Engineer: This site on UPF0127 protein H5T37_02485, from Methanobacteriales, presents aromatic rings interspersed with positive charges. How does a 70-residue minibinder cover the greasy surface while accommodating those charges?

The target sequence is: MTILKVLNKTRNECLGNVKIADTFISRFKGLMFKKDIKEGLLLKMPEGRGRGGSSIHMFFMRISLDVIFLDAEKRVVDLATLKPWQVYIPNKPAKYIIELPQGSIADSGTRIGDIIEFYK

The starting binder is: DEFARLFFALEFIFAKALAYDPTPEERRELRRIYRRLAREARRLIRQGRSAEEIEDFLARRLEEELEELE

The predicted pose of the binder on its target:
């Protein structure tokens, strides 16, 4: 189990911890079925995906999530709080997608344009 | 209709899973799981189960199927 700390480097604020979804099943399963989470999830998108390929669904989710979309340079290109049964397409293609407990965006002050860093 | 919404969601999540570049074997497993769950959902509809009951069933069954693949 690989857990990374997520730092908003621009604001020097912690966003929390994430597990890396590094297998096919972990990427498919995501955080579906969870009633609560301590760690969020980091998804690295395959190359060549457009905005639609970076979309997020919340089907079969039991909780709301804060979701942060990053480009390849780990700059925030979009962010949203998503509720169960929503589908969201980011404003720009994303290379990394971070799913966090609801409230994480507001608590850190994270905005579009901020730079994010992952570390152990 | 609530049942159509459930089948749309089921189809959507399996279509989205294809975006994670499954192997040919993983793709075959996805098809088998999708067909099984869809068939089970239709059976529950014929039995008069509510959309909420079917959603709960599908969530549990999908979780079980994915755990078997891990």

Analyst: Its first and third helices lie against the target's aromatic residues, with the second helix and loops contributing at the edge. All structures and binding effects here are computed from a model's assessment of the interface, not measured.

Engineer: Would A59G in the binder be a gain or a loss for binding?

Analyst: Neither, by prediction. In helix 3, alanine rests against target F60, whereas glycine only grazes F60 and F33. The methyl group seems dispensable, and the starting design stays.

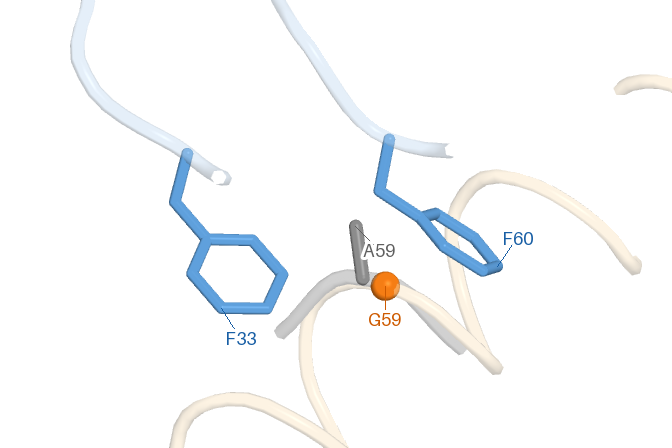
A59G beside target F33 and F60, with the old side chain gray, the new one orange and target residues blue. Throughout, dashed lines are the polar contacts of just the one model drawn; only those that persist from model to model count as bonds in the text.

Engineer: Quick sanity check on E55I: gain, loss, or wash?

Analyst: A predicted wash. The helix 3 glutamate touches target W85 and hydrogen-bonds to it. Isoleucine cannot make that bond, but contacts both W85 and target F60. Nonpolar contact may compensate, or the bond may be worth little.

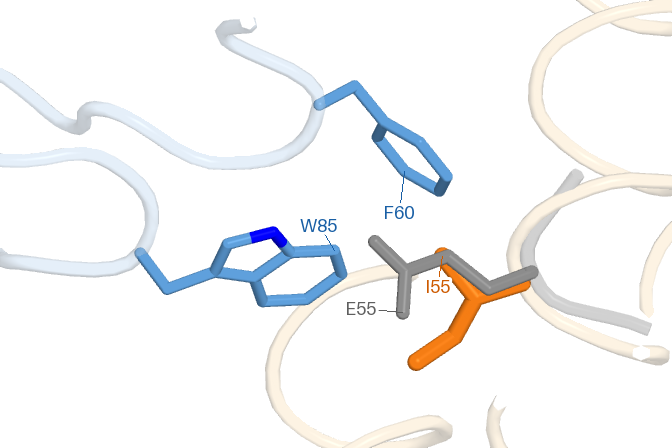
E55I with target F60 and W85.

Engineer: How does A9D alter the way the binder recognises the target?

Analyst: Predicted recognition worsens. This helix 1 alanine nestles against target F59 and W85, and aspartate keeps only F59. Binder F8 also loses target F59, and binder E55 loses its hydrogen bond to W85. A carboxylate is probably costly to shield from water among these rings.

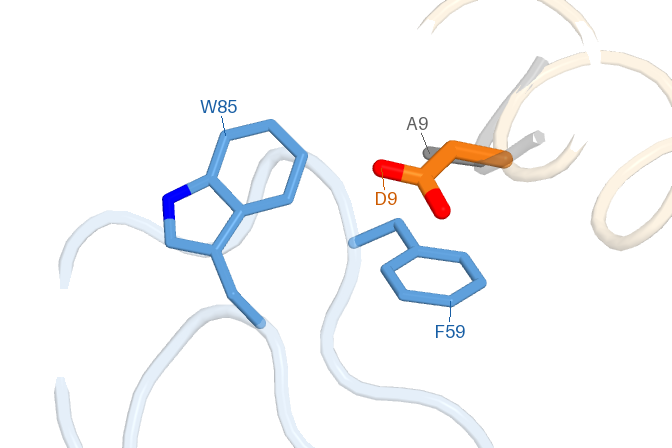
A9D with target F59 and W85.

Engineer: If we swap in E70I, does the binder hold onto the target any differently?

Analyst: Yes, it loses some hold in the model. The terminal glutamate touches target I25 and forms a salt bridge with target K29, while isoleucine makes no lasting contact. Binder E67 takes over the bridge, so lost charge pairing may not be the explanation.

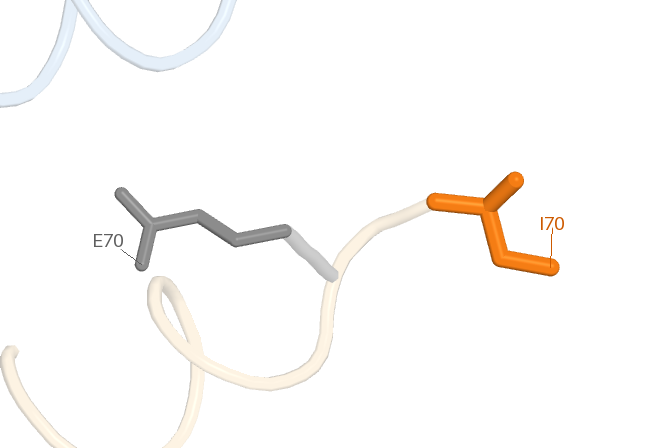
E70I with the old binder laid onto the new pose and no target residue close enough to draw.

Engineer: Tell me whether D21Q affects how the binder binds the target.

Analyst: It isn't predicted to. In the loop after helix 1, aspartate pairs with target R49. Glutamine gives up that salt bridge and touches target P46 instead. Water competes for exposed charges, which may make such a bridge cheap to lose.

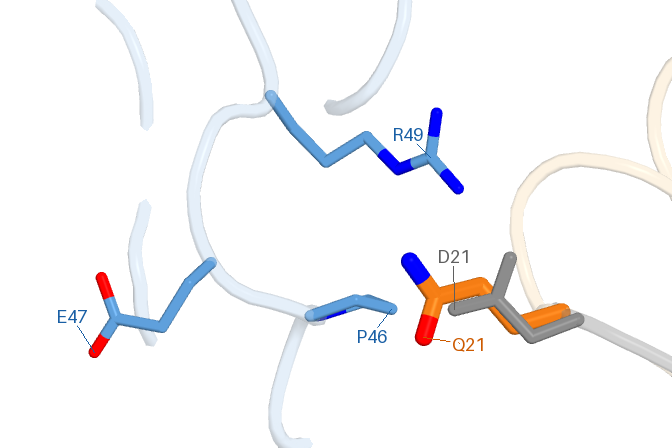
D21Q with target P46, E47 and R49.

Engineer: Does the E26M mutant still hold onto the target as well as before?

Analyst: Yes, about as well, the model says. The helix 2 glutamate lies against target F24, and methionine keeps that contact while reaching target I25. Covering more of this greasy patch brings no evident benefit.

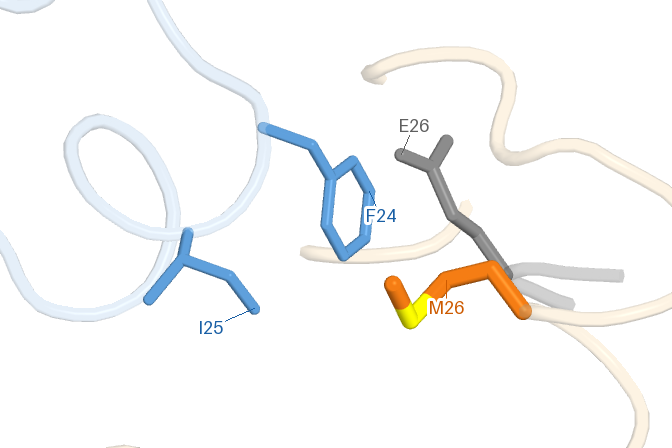
E26M with target F24 and I25.

Engineer: Would E70Q be a gain or a loss?

Analyst: Neither is expected. Glutamine keeps the contact with target I25, and the bridge to target K29 again passes to binder E67. Since isoleucine fares worse with the same handover, a flexible polar side chain seems to matter more here than charge. The starting design remains the best so far.

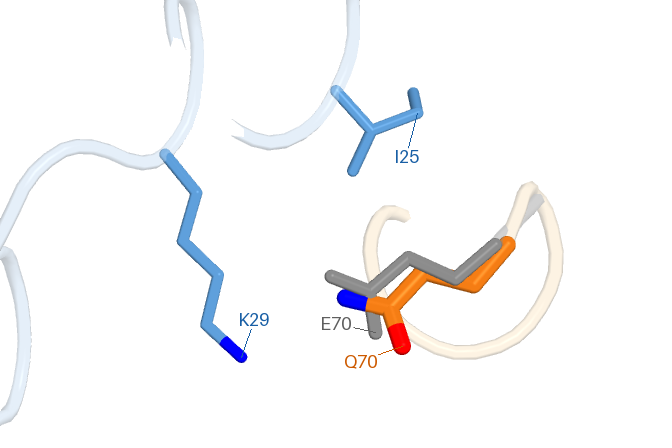
E70Q with target I25 and K29.

Engineer: And E55K: gain, loss, or wash?

Analyst: A predicted gain. Lysine stays against target W85 but lacks glutamate's hydrogen bond, so the contacts alone don't explain it. A positive charge can interact favorably with a tryptophan ring, which could be why lysine helps where isoleucine doesn't. This mutant becomes the best design so far, and K55 carries forward.

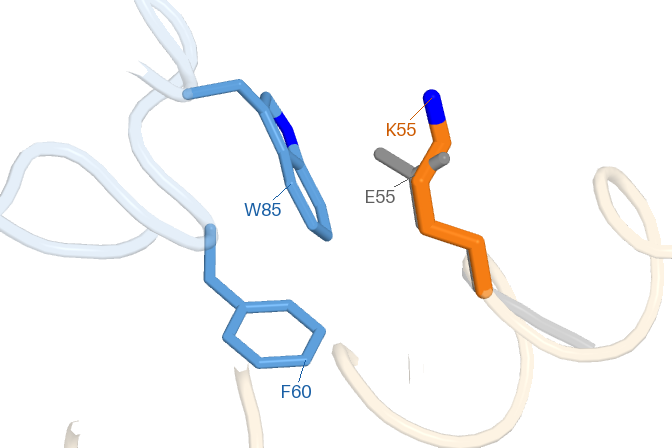
E55K with target F60 and W85.

Engineer: What does E70Y do to recognition of the target?

Analyst: Recognition worsens in the prediction. Tyrosine touches target I25 just as glutamate does, while binder K16 loses contact with target H57. The local contacts offer no clear cause, but the result fits a terminus that prefers flexible polar residues to bulky, greasier ones. E70 stays.

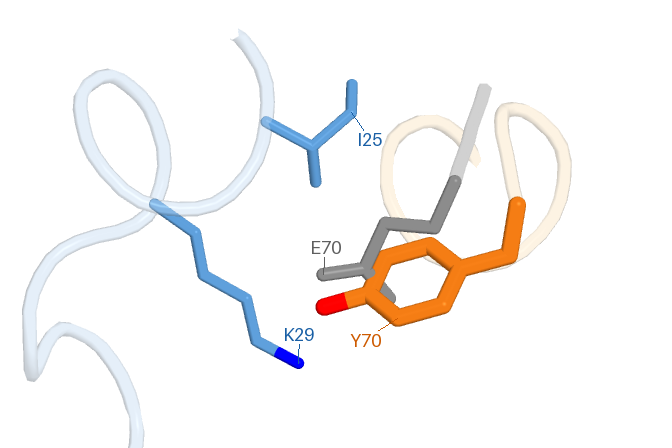
E70Y with target I25 and K29.

Engineer: With P22K swapped in, does the binder hold on any differently?

Analyst: Yes, its computed hold weakens. Both proline and lysine contact target F24 from the loop after helix 1, but lysine puts a positive charge near target R27. Binder Y20 also loses target F24, and binder K16 loses its hydrogen bond to the target G53 backbone. Charge repulsion and the loss of proline's rigidity could both contribute.

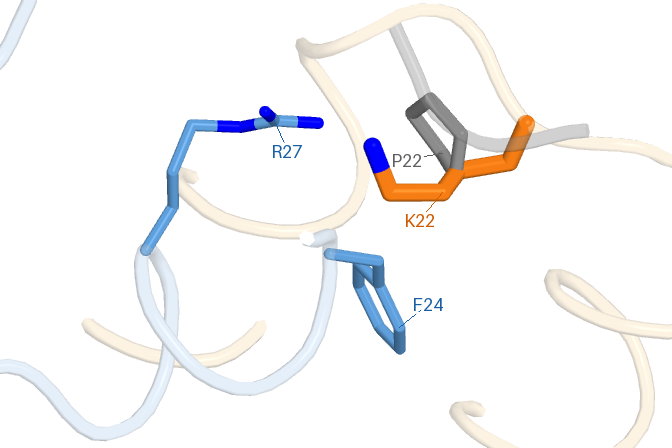
P22K with target F24 and R27.

Engineer: Tell me whether K55M affects binding.

Analyst: It seems to: predicted binding weakens. Methionine still touches target W85, but binder L6 loses W85, binder L58 loses target F60, and binder A17 loses target F24. Methionine is about as long as lysine but uncharged, which supports the inference that the positive charge matters. K55 stays.

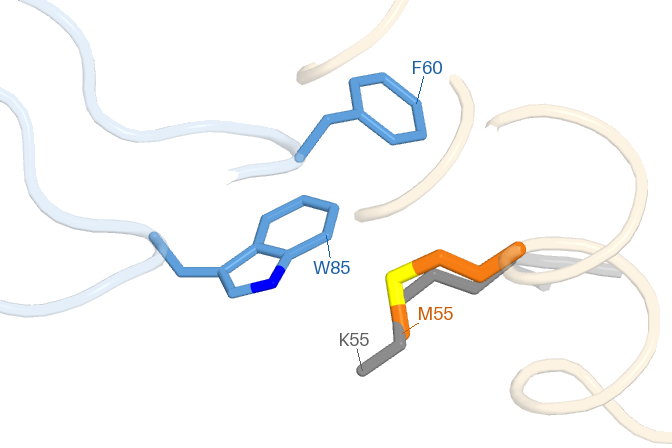
K55M with target F60 and W85.

Engineer: Does the Y20R mutant hold on as well as the best design so far?

Analyst: Yes, about equally by prediction. At the end of helix 1, tyrosine contacts target F24 and R27. Arginine keeps only R27, bringing like charges together. A nearby positive charge is thus not always penalised, perhaps because a long side chain can turn its tip toward water.

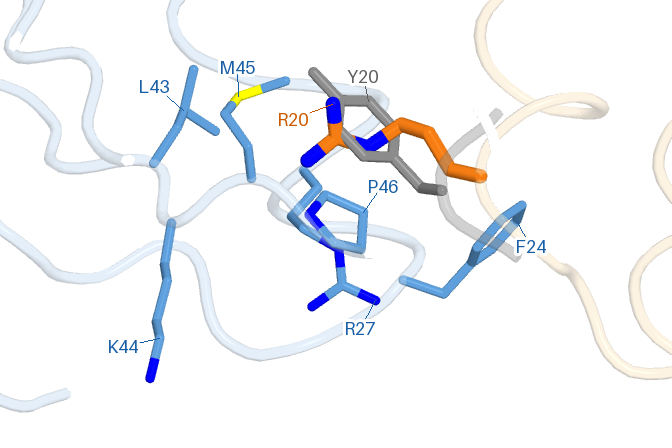
Y20R with target F24, R27 and the stretch from L43 to P46.

Engineer: Is E67Q a gain or a loss?

Analyst: Neither, in the model. In the best design so far, this helix 3 glutamate makes the salt bridge to target K29, which glutamine merely brushes. That charge pair appears to contribute little, so the design stays as it is.

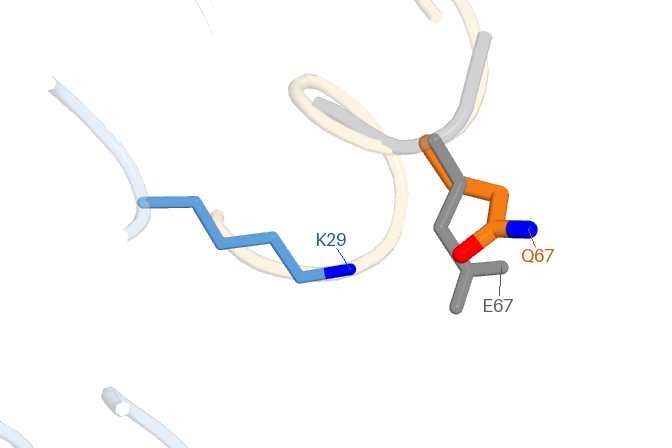
E67Q with target K29.

Engineer: Quick check on F14V: gain, loss, or wash?

Analyst: A computed wash. The helix 1 phenylalanine meets target F28, while the shorter valine has no persistent target contact. Binder I13, A17 and L30 also contact that ring, which may make F14 redundant for binding.

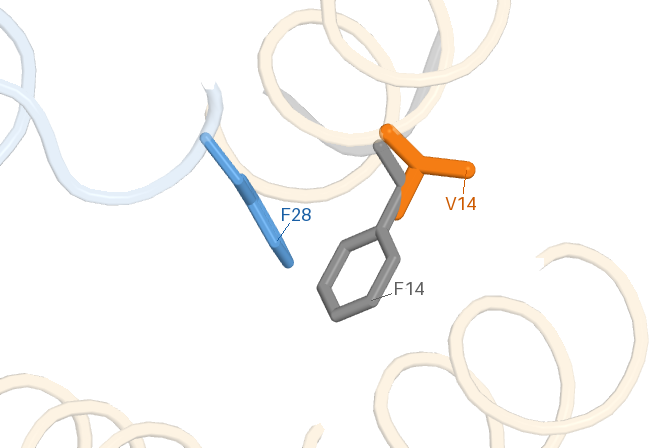
F14V with target F28.

Engineer: How does R5Y change the way the binder recognises the target?

Analyst: Predicted recognition improves. Arginine, early in helix 1, makes no lasting target contact. Tyrosine lies against target F59 and hydrogen-bonds to the backbone of target W85. Combining a ring with a polar tip plausibly suits this spot, where an aromatic surface adjoins accessible backbone. The mutant with Y5 and K55 is now the best design so far.

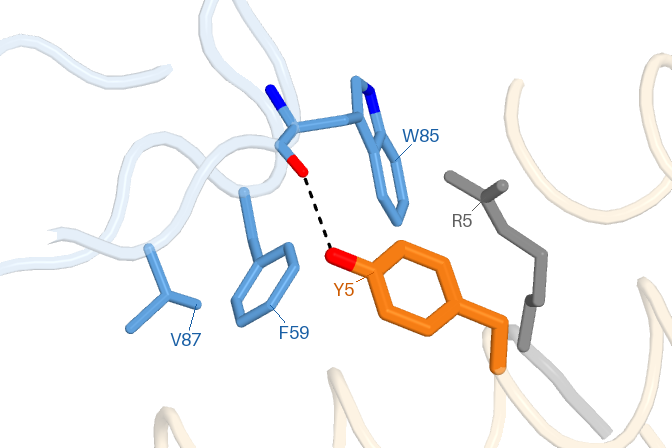
R5Y with target F59, W85 and V87.

Engineer: If we swap in L66I, is the hold any different?

Analyst: Not really; it is expected to be much the same. The helix 3 leucine contacts target F28 and K29, and isoleucine keeps both while adding target F33. Either aliphatic shape seems to fit, and L66 stays.

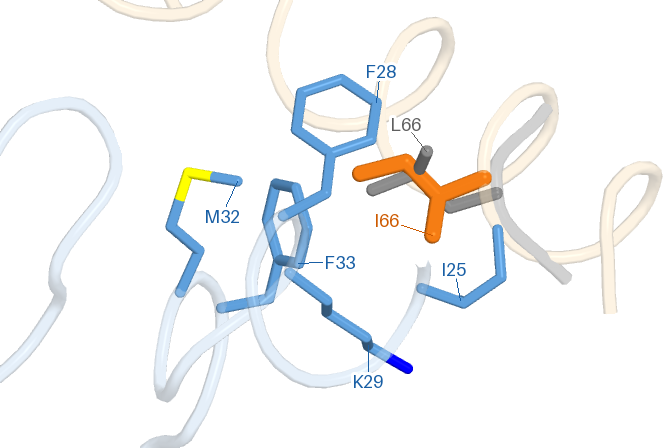
L66I with target I25, F28, K29, M32 and F33.

Engineer: Tell me whether I13F affects binding.

Analyst: It seems to: predicted binding weakens sharply. This helix 1 isoleucine sits among target F28, H57, F59 and F60. Phenylalanine loses F59 and reaches target M32 instead. Elsewhere, binder F8, A17 and A59 lose target F59, F24 and F60, respectively. The larger, rigid ring probably overfills the central pocket and unsettles the surrounding fit, so I13 stays.

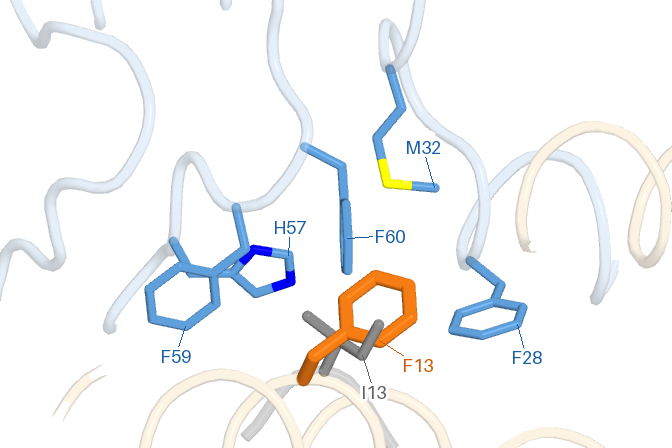
I13F with target F28, M32, H57, F59 and F60.

Engineer: Does the L62N mutant still hold on as well as before?

Analyst: No, it holds less well in the prediction. From helix 3, leucine contacts target F33 and F60, while asparagine keeps only F33. Binder F14 also loses target F28, and binder L66 loses target K29. A polar amide is probably a poor match for these rings, which offer little to replace its hydrogen bonds with water.

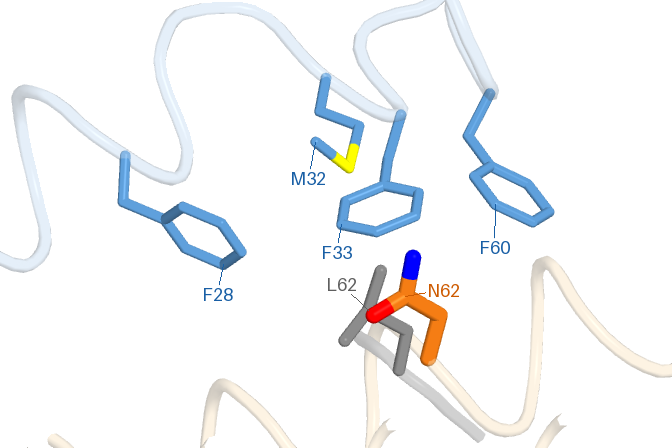
L62N with target F28, M32, F33 and F60.

Engineer: Which design comes out best overall?

Analyst: The one carrying R5Y and E55K. It is predicted to bind better than the start, and its modelled interface is confident.

Its sequence is: DEFAYLFFALEFIFAKALAYDPTPEERRELRRIYRRLAREARRLIRQGRSAEEIKDFLARRLEEELEELE

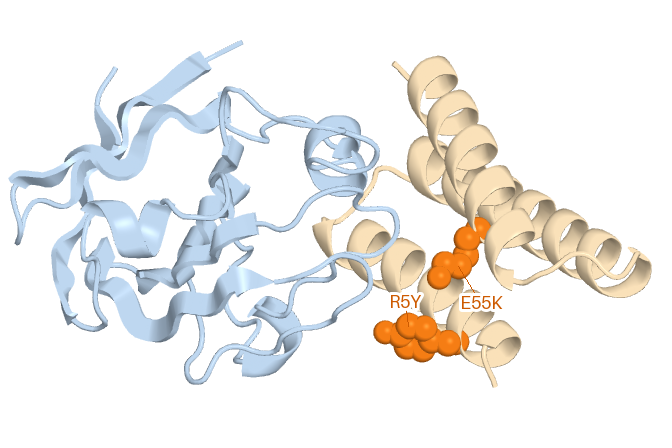
The final complex, with the target pale blue, the binder pale orange and the side chains that differ from the start as orange spheres.

Engineer: So what does this target want from a binder?

Analyst: The predictions favor a closely fitted nonpolar center. Binder I13 fills the space among target F28, H57, F59 and F60, small A9 sits against target F59 and W85, and L62 covers target F33 and F60. Binder F12, A17, L30 and L66 extend that surface, with isoleucine also tolerated at 66.

Around target W85, the predictions favor tyrosine at binder position 5, for ring contact and a backbone hydrogen bond, and lysine at 55, probably for its charge. They also favor keeping proline at binder position 22 and a flexible polar residue at 70. The salt bridges to target R49 and K29 each look dispensable, and extra nonpolar contact at the edge is not enough by itself to improve predicted binding.

On the binder, they argue against a negative charge at 9, a polar amide at 62, lysine at 22, isoleucine or tyrosine at 70 and, most strongly, a bulky ring at 13.